# Editing a minibinder against a DUF2188 protein

The target was a small DUF2188 domain-containing protein from Roseobacteraceae. Its binding site consisted of an exposed β-strand and the loops around it.

Target sequence: MPTVKFTKTFRWKPKPSVSIRYPEGHEGSVTRACADAAIAKGYAVKAGGADKGGADAVENSQSGKAG

Starting binder, 90 residues: SLPVITLKVPYDASEEEVKLVARYLARVVRLAVNGDVKGGKKVLAEVKASPIIKKSTVKDIKFIFDLVKAMGAPVVPVVERLKPGEEDDN

Structure prediction before any mutation:
Amino acid sequence: MPTVKFTKTFRWKPKPSVSIRYPEGHEGSVTRACADAAIAKGYAVKAGGADKGGADAVENSQSGKAG
Amino acid sequence: SLPVITLKVPYDASEEEVKLVARYLARVVRLAVNGDVKGGKKVLAEVKASPIIKKSTVKDIKFIFDLVKAMGAPVVPVVERLKPGEEDDN
Repeated sequence: MPTVKFTKTFRWKPKPSVSIRYPEGHEGSVTRACADAAIAKGYAVKAGGADKGGADAVENSQSGKAG
Repeated sequence: SLPVITLKVPYDASEEEVKLVARYLARVVRLAVNGDVKGGKKVLAEVKASPIIKKSTVKDIKFIFDLVKAMGAPVVPVVERLKPGEEDDN
């Protein structure tokens, strides 16, 4: 299961009788379907990976990479 | 702030059924978060044996158990009734 960080509160409905509300700031494992939907809509980003190769890998002095 | 998982039960569920489902869901979610698969399977067996919990709701409780176990993170379980005319069997 991919790990994502939610940048906006996201509601995911895997079936009509079940829904999950992920609050902004939540980071954790989700299903691939949830991750794909949230990322495509701009509600989440992949966690632990940098889209551009990571500020850590280039010149980051510490954990303050994207911030 | 924790993720909130909402389980919708059929609209015609009795008050007793809704309360029982809420108690079972809370237990199974806690066991799933703690990685207590053996305890979770025992609770799921109790749910399946219940004479008042509908089979579709039993399947949904198992689905939520498996999902929360895979997430490995705490969640807040909530139980609601489906609205009249809202079908979730599709």

At the outset, Val4, Thr6 and Lys8 in the binder's first strand made backbone hydrogen bonds with target Arg21, Ser19 and Ser17, while its third helix lay against target Pro14, Lys15, Val18 and Ile20. All structures and binding effects here were computed, and none was measured experimentally. Below, residues belong to the binder unless labelled as the target's.

## 1. K8M/V75M/L82M/N90Q

K8M/V75M/L82M/N90Q was predicted to stabilize the complex relative to the start. Lys8 had sat near the like-charged target Lys13. Methionine removed that charge, kept the backbone bond to target Ser17 and added packing against target Val18. In a loop, Met82 newly reached target Ser17, whereas Met75 only grazed the target and Gln90 made no lasting contact.

Less repulsion and more packing plausibly helped, though no edit was tested alone. This design became the current lead, with all four edits carried forward.

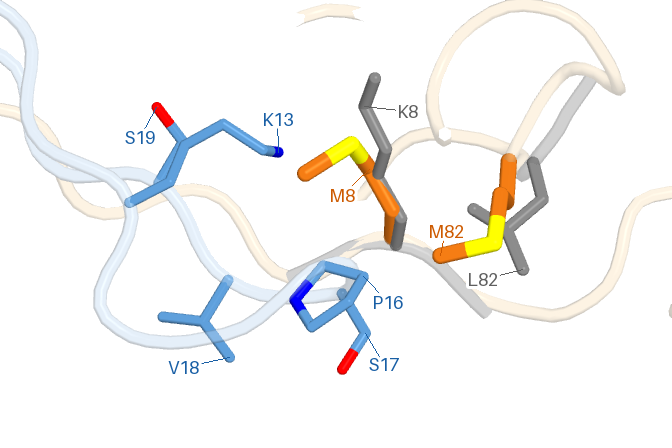
K8M and L82M near target Lys13, Ser17 and Val18, with old side chains gray, new ones orange and target residues blue. Throughout, dashed lines are the polar contacts of just the one model drawn; the text counts only contacts that most of the models share.

## 2. I5L/L67Q

I5L/L67Q ranked level with the current lead and was not kept. In the first strand, leucine preserved Ile5's packing on target Ile20 but lost target Val18. On the third helix, Leu67 had only skimmed the target, so a polar glutamine probably had little to disrupt.

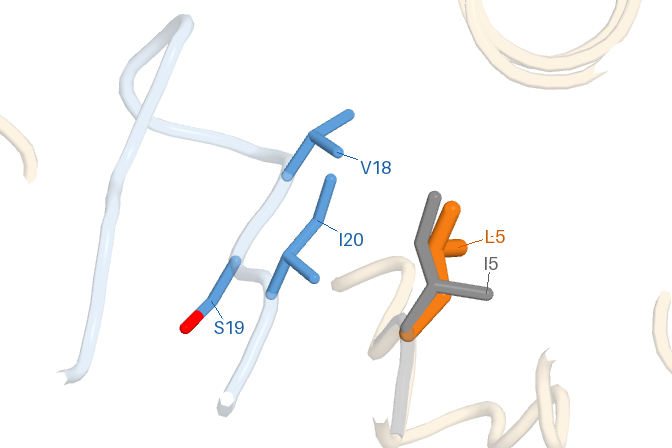
I5L beside target Val18, Ser19 and Ile20.

## 3. A70I/M71G

A70I/M71G was computed to be unfavorable and was discarded. Both helix residues had rested against target Met1, with Met71 also reaching target Val30, and their replacements made only glancing contacts. Glycine has no side chain to pack and tends to weaken helices, which may explain the result, although the bulkier Ile70 could have contributed.

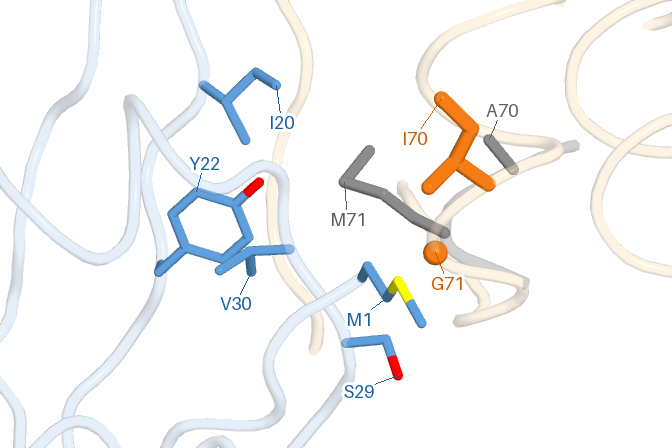
A70I and M71G near target Met1, Ser29 and Val30.

## 4. L2I/L67I

Predicted affinity held steady with L2I/L67I, so the current lead stayed. Near the N-terminus, position 2 still just brushed target Pro23. Ile67 settled against target Pro14, while Met71 exchanged target Met1 for target Tyr22. These conservative edits seemed to rearrange packing without a net benefit.

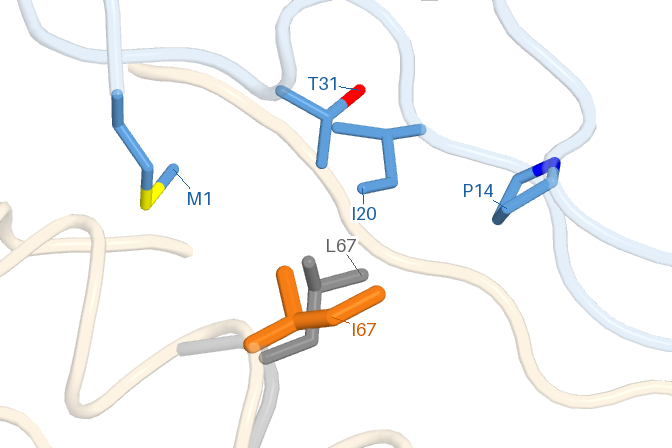
L67I among target Met1, Pro14, Ile20 and Thr31.

## 5. F63R/M75Q

F63R/M75Q was predicted to destabilize the complex severely and was dropped. From the third helix, Phe63 had covered target Pro14, Lys15 and Val18. Arginine retained only the lysine contact and placed a positive charge beside it. Lost nonpolar packing plus repulsion was the likely cause, though the peripheral Gln75 in the second strand could not be excluded.

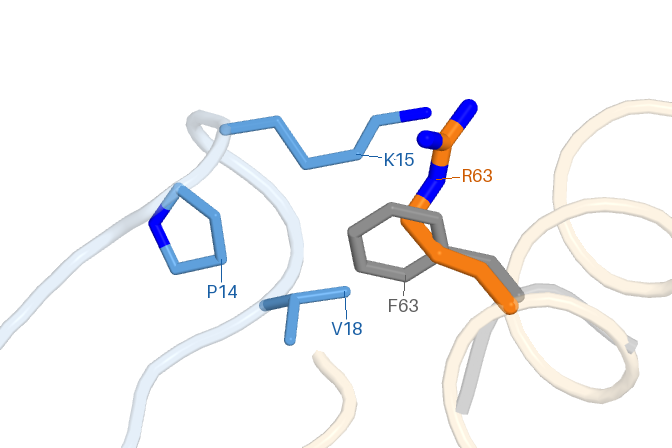
F63R facing target Pro14, Lys15 and Val18.

## 6. P3I/M71K

P3I/M71K ranked far lower than the current lead. Pro3, just before the first strand, had nestled against target Tyr22, Pro23 and His26, and isoleucine lost the target proline. Lys71 only skirted target Met1 and Val30, where methionine had packed. A charged tip probably suited that nonpolar patch poorly, but the two effects could not be separated.

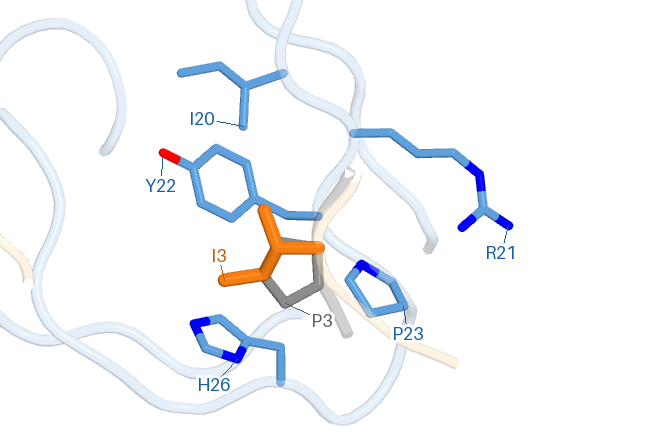
P3I beside target Tyr22, Pro23 and His26.

## 7. P3N/D60E

P3N/D60E was computed to be neutral and was not adopted. Asn3 gave up target Tyr22 and Pro23 but hydrogen-bonded to target His26, perhaps in compensation. On the third helix, Glu60 preserved Asp60's salt bridge to target Lys15 and hydrogen bond to target Ser17.

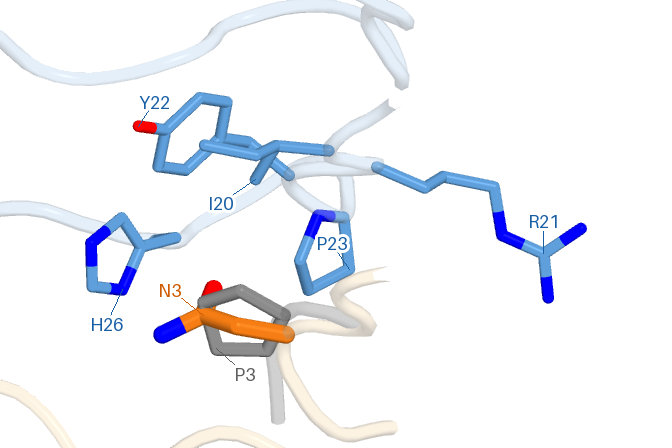
P3N near target Tyr22, Pro23 and His26.

## 8. Y11P/K69L

Y11P/K69L was expected neither to help nor to hurt, leaving the current lead in place. Neither loop position 11 nor helix position 69 engaged the target consistently, before or after.

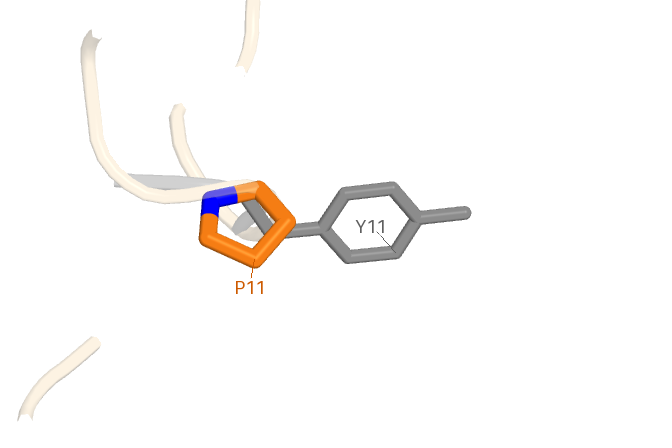
Y11P, with no target residue close enough to draw.

## 9. L2I/P3L/I5N/L67N

With L2I/P3L/I5N/L67N, predicted affinity decreased sharply. Leu3 traded target Pro23 for target Ile20, Asn5 lost target Val18, and Asn67 fell out of contact. Putting a polar amide against the hydrophobic target Ile20 may have made I5N costly, but any of the edits could have shared the blame. None was retained.

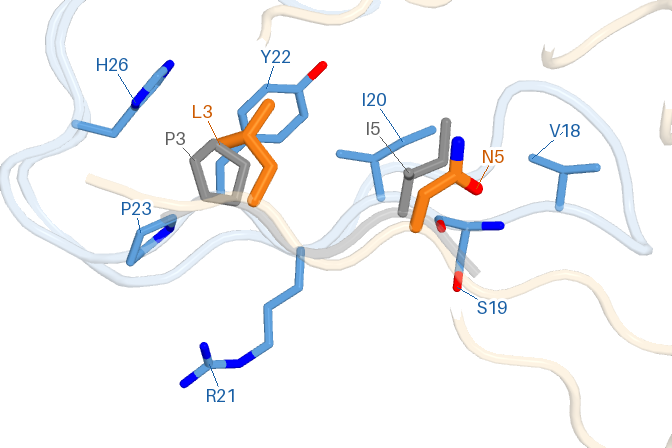
P3L and I5N along the target stretch from Val18 to Pro23, with target His26.

## 10. M8S/D60Y

M8S/D60Y was expected to hurt and was set aside. Ser8 kept the backbone bond to target Ser17 but no longer reached target Val18. Tyr60 replaced the salt bridge and hydrogen bond with packing on target Lys15, Ser17 and Val18. Either the shorter side chain or the missing acid might have mattered.

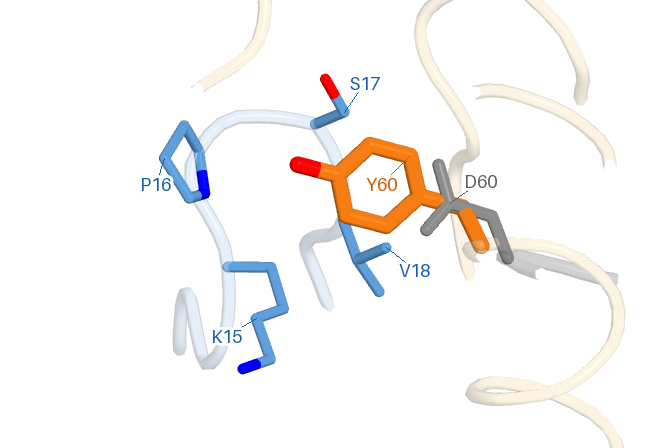
D60Y beside target Lys15, Ser17 and Val18.

## 11. P3L/L7F

P3L/L7F ranked lower than the current lead. Leu3 met the same target residues as proline, and Phe7 in the first strand gained packing on target Ser17. The contacts did not explain the decline.

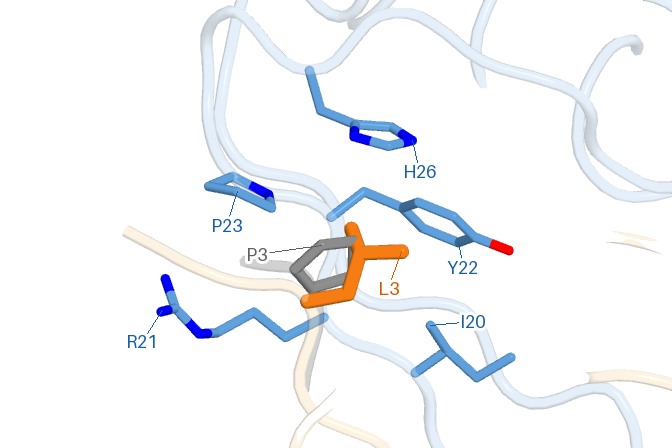
P3L against target Tyr22, Pro23 and His26.

## 12. S1W/L2I/I5Y/F63L

S1W/L2I/I5Y/F63L was computed to be highly unfavorable and was rejected. The first two residues stayed at the fringe. Tyr5 and Leu63 both lost target Val18, and Leu63 also lost target Pro14. Poorer coverage of this nonpolar surface from both strand and helix was a plausible cause.

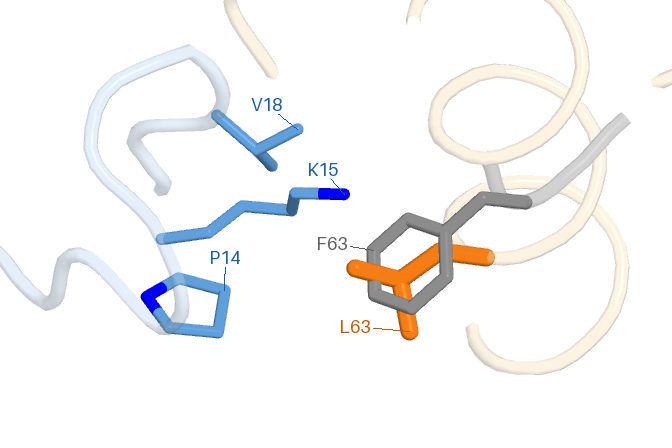
F63L near target Pro14, Lys15 and Val18.

## 13. S1G/L2Y/L67M/E86A

Predicted affinity decreased with S1G/L2Y/L67M/E86A, so the current lead remained. Met67 packed on target Pro14 and Ile20, which leucine had merely grazed. Positions 1 and 2 stayed marginal, and loop position 86 stayed out of contact. Nothing here clearly accounted for the loss.

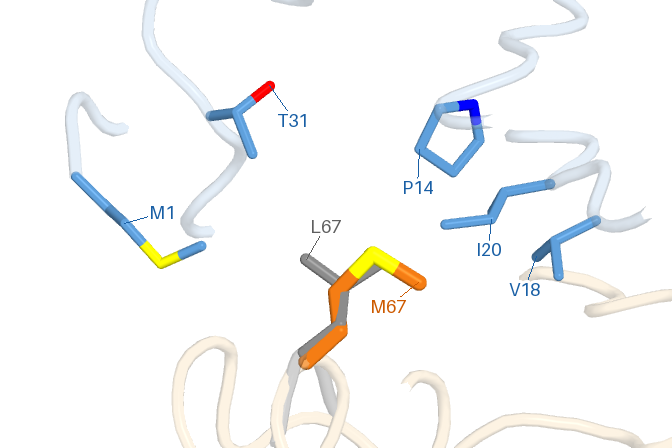
L67M among target Pro14, Val18, Ile20 and Thr31.

## 14. P3K/T6E

P3K/T6E was predicted to destabilize the complex greatly and was not kept. Glu6 held its backbone bond to target Ser19 and even added salt bridges to target Arg11 and Arg21. However, Lys3 lost target Pro23 and Ile5 lost target Val18. Surface salt bridges compete with water, so they may have been too weak to offset the disturbed packing.

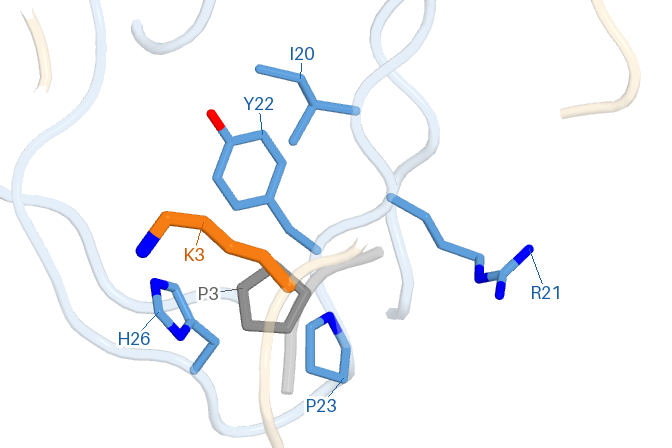
P3K beside target Ile20, Tyr22, Pro23 and His26.

## 15. L2I/D60E/L67I/E86L

L2I/D60E/L67I/E86L ranked alongside the current lead without replacing it. Glu60 again maintained the polar contacts with target Lys15 and Ser17, suggesting that either acid fitted. Ile67 leaned on target Thr31, while positions 2 and 86 gained nothing.

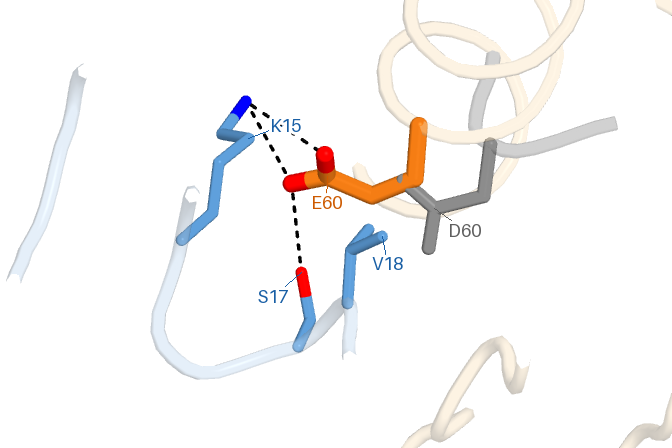
D60E near target Lys15, Ser17 and Val18.

## 16. L2F/D60F/F63H/E86Y

L2F/D60F/F63H/E86Y left predicted affinity about unchanged and was not carried forward. His63 lost target Pro14 and Val18, while Phe60 exchanged the acid's polar bonds for packing on target Lys15, Ser17 and Val18. Contacts at positions 2 and 86 were unchanged. The new ring at 60 may have made up for reduced coverage at 63, and the salt bridge appeared dispensable in this combination.

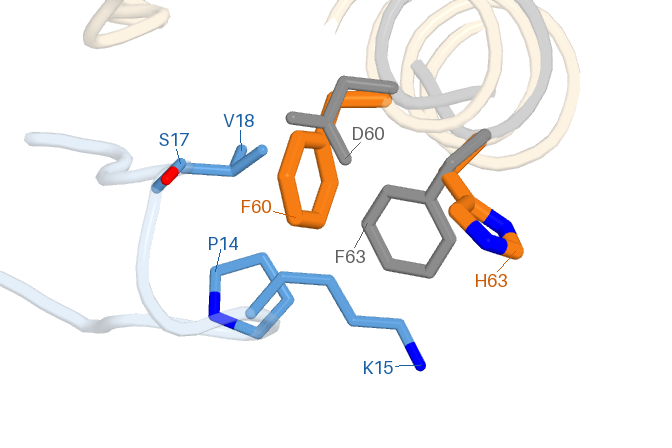
D60F and F63H facing target Pro14, Lys15, Ser17 and Val18.

## 17. P10G/D88S

P10G/D88S was computed to be favorable and became the current lead. Neither loop position held a lasting target contact just before or after the edits, although Met71 gained packing on target Tyr22. Altered loop flexibility or charge might have acted indirectly, but the contacts gave no direct explanation.

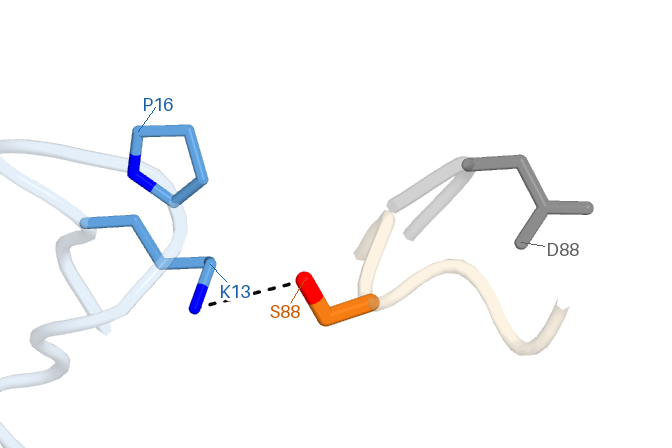
D88S near target Lys13 and Pro16, with the old binder overlaid on the new pose.

## The best design and what this target wants

The best design combined K8M/V75M/L82M/N90Q with P10G/D88S. It ranked far higher than the start, and its interface was predicted with confidence.

Final sequence: SLPVITLMVGYDASEEEVKLVARYLARVVRLAVNGDVKGGKKVLAEVKASPIIKKSTVKDIKFIFDLVKAMGAPMVPVVERMKPGEESDQ

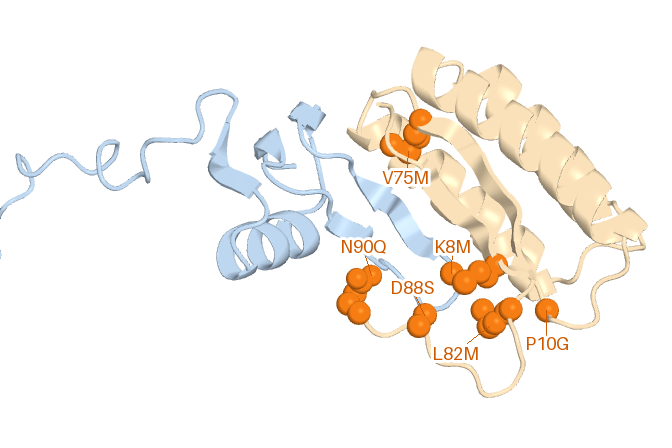
The whole final complex, with the target pale blue, the binder pale orange and side chains that differ from the start as orange spheres.

The predictions favored backbone pairing through binder positions 4, 6 and 8, supported by nonpolar side chains. That meant isoleucine or leucine at 5 against target Ile20, and an uncharged methionine at 8 reaching target Val18. Pro3 suited the surface around target Tyr22, and only a design with hydrogen-bonding asparagine there matched it.

On the helix, they favored Phe63 over target Pro14, Lys15 and Val18, with a small Ala70 and a nonpolar Met71 farther along. Ile64, never edited, and loop residue Met82 completed the packing. Position 60 accepted either acid beside target Lys15, or phenylalanine in the design carrying His63.

Because edits always came in groups, the warnings were inferences too. The predictions argued against positive charges at 3, 63 and 71, asparagine or tyrosine at 5, and cutting back the methionines at 8 and 71.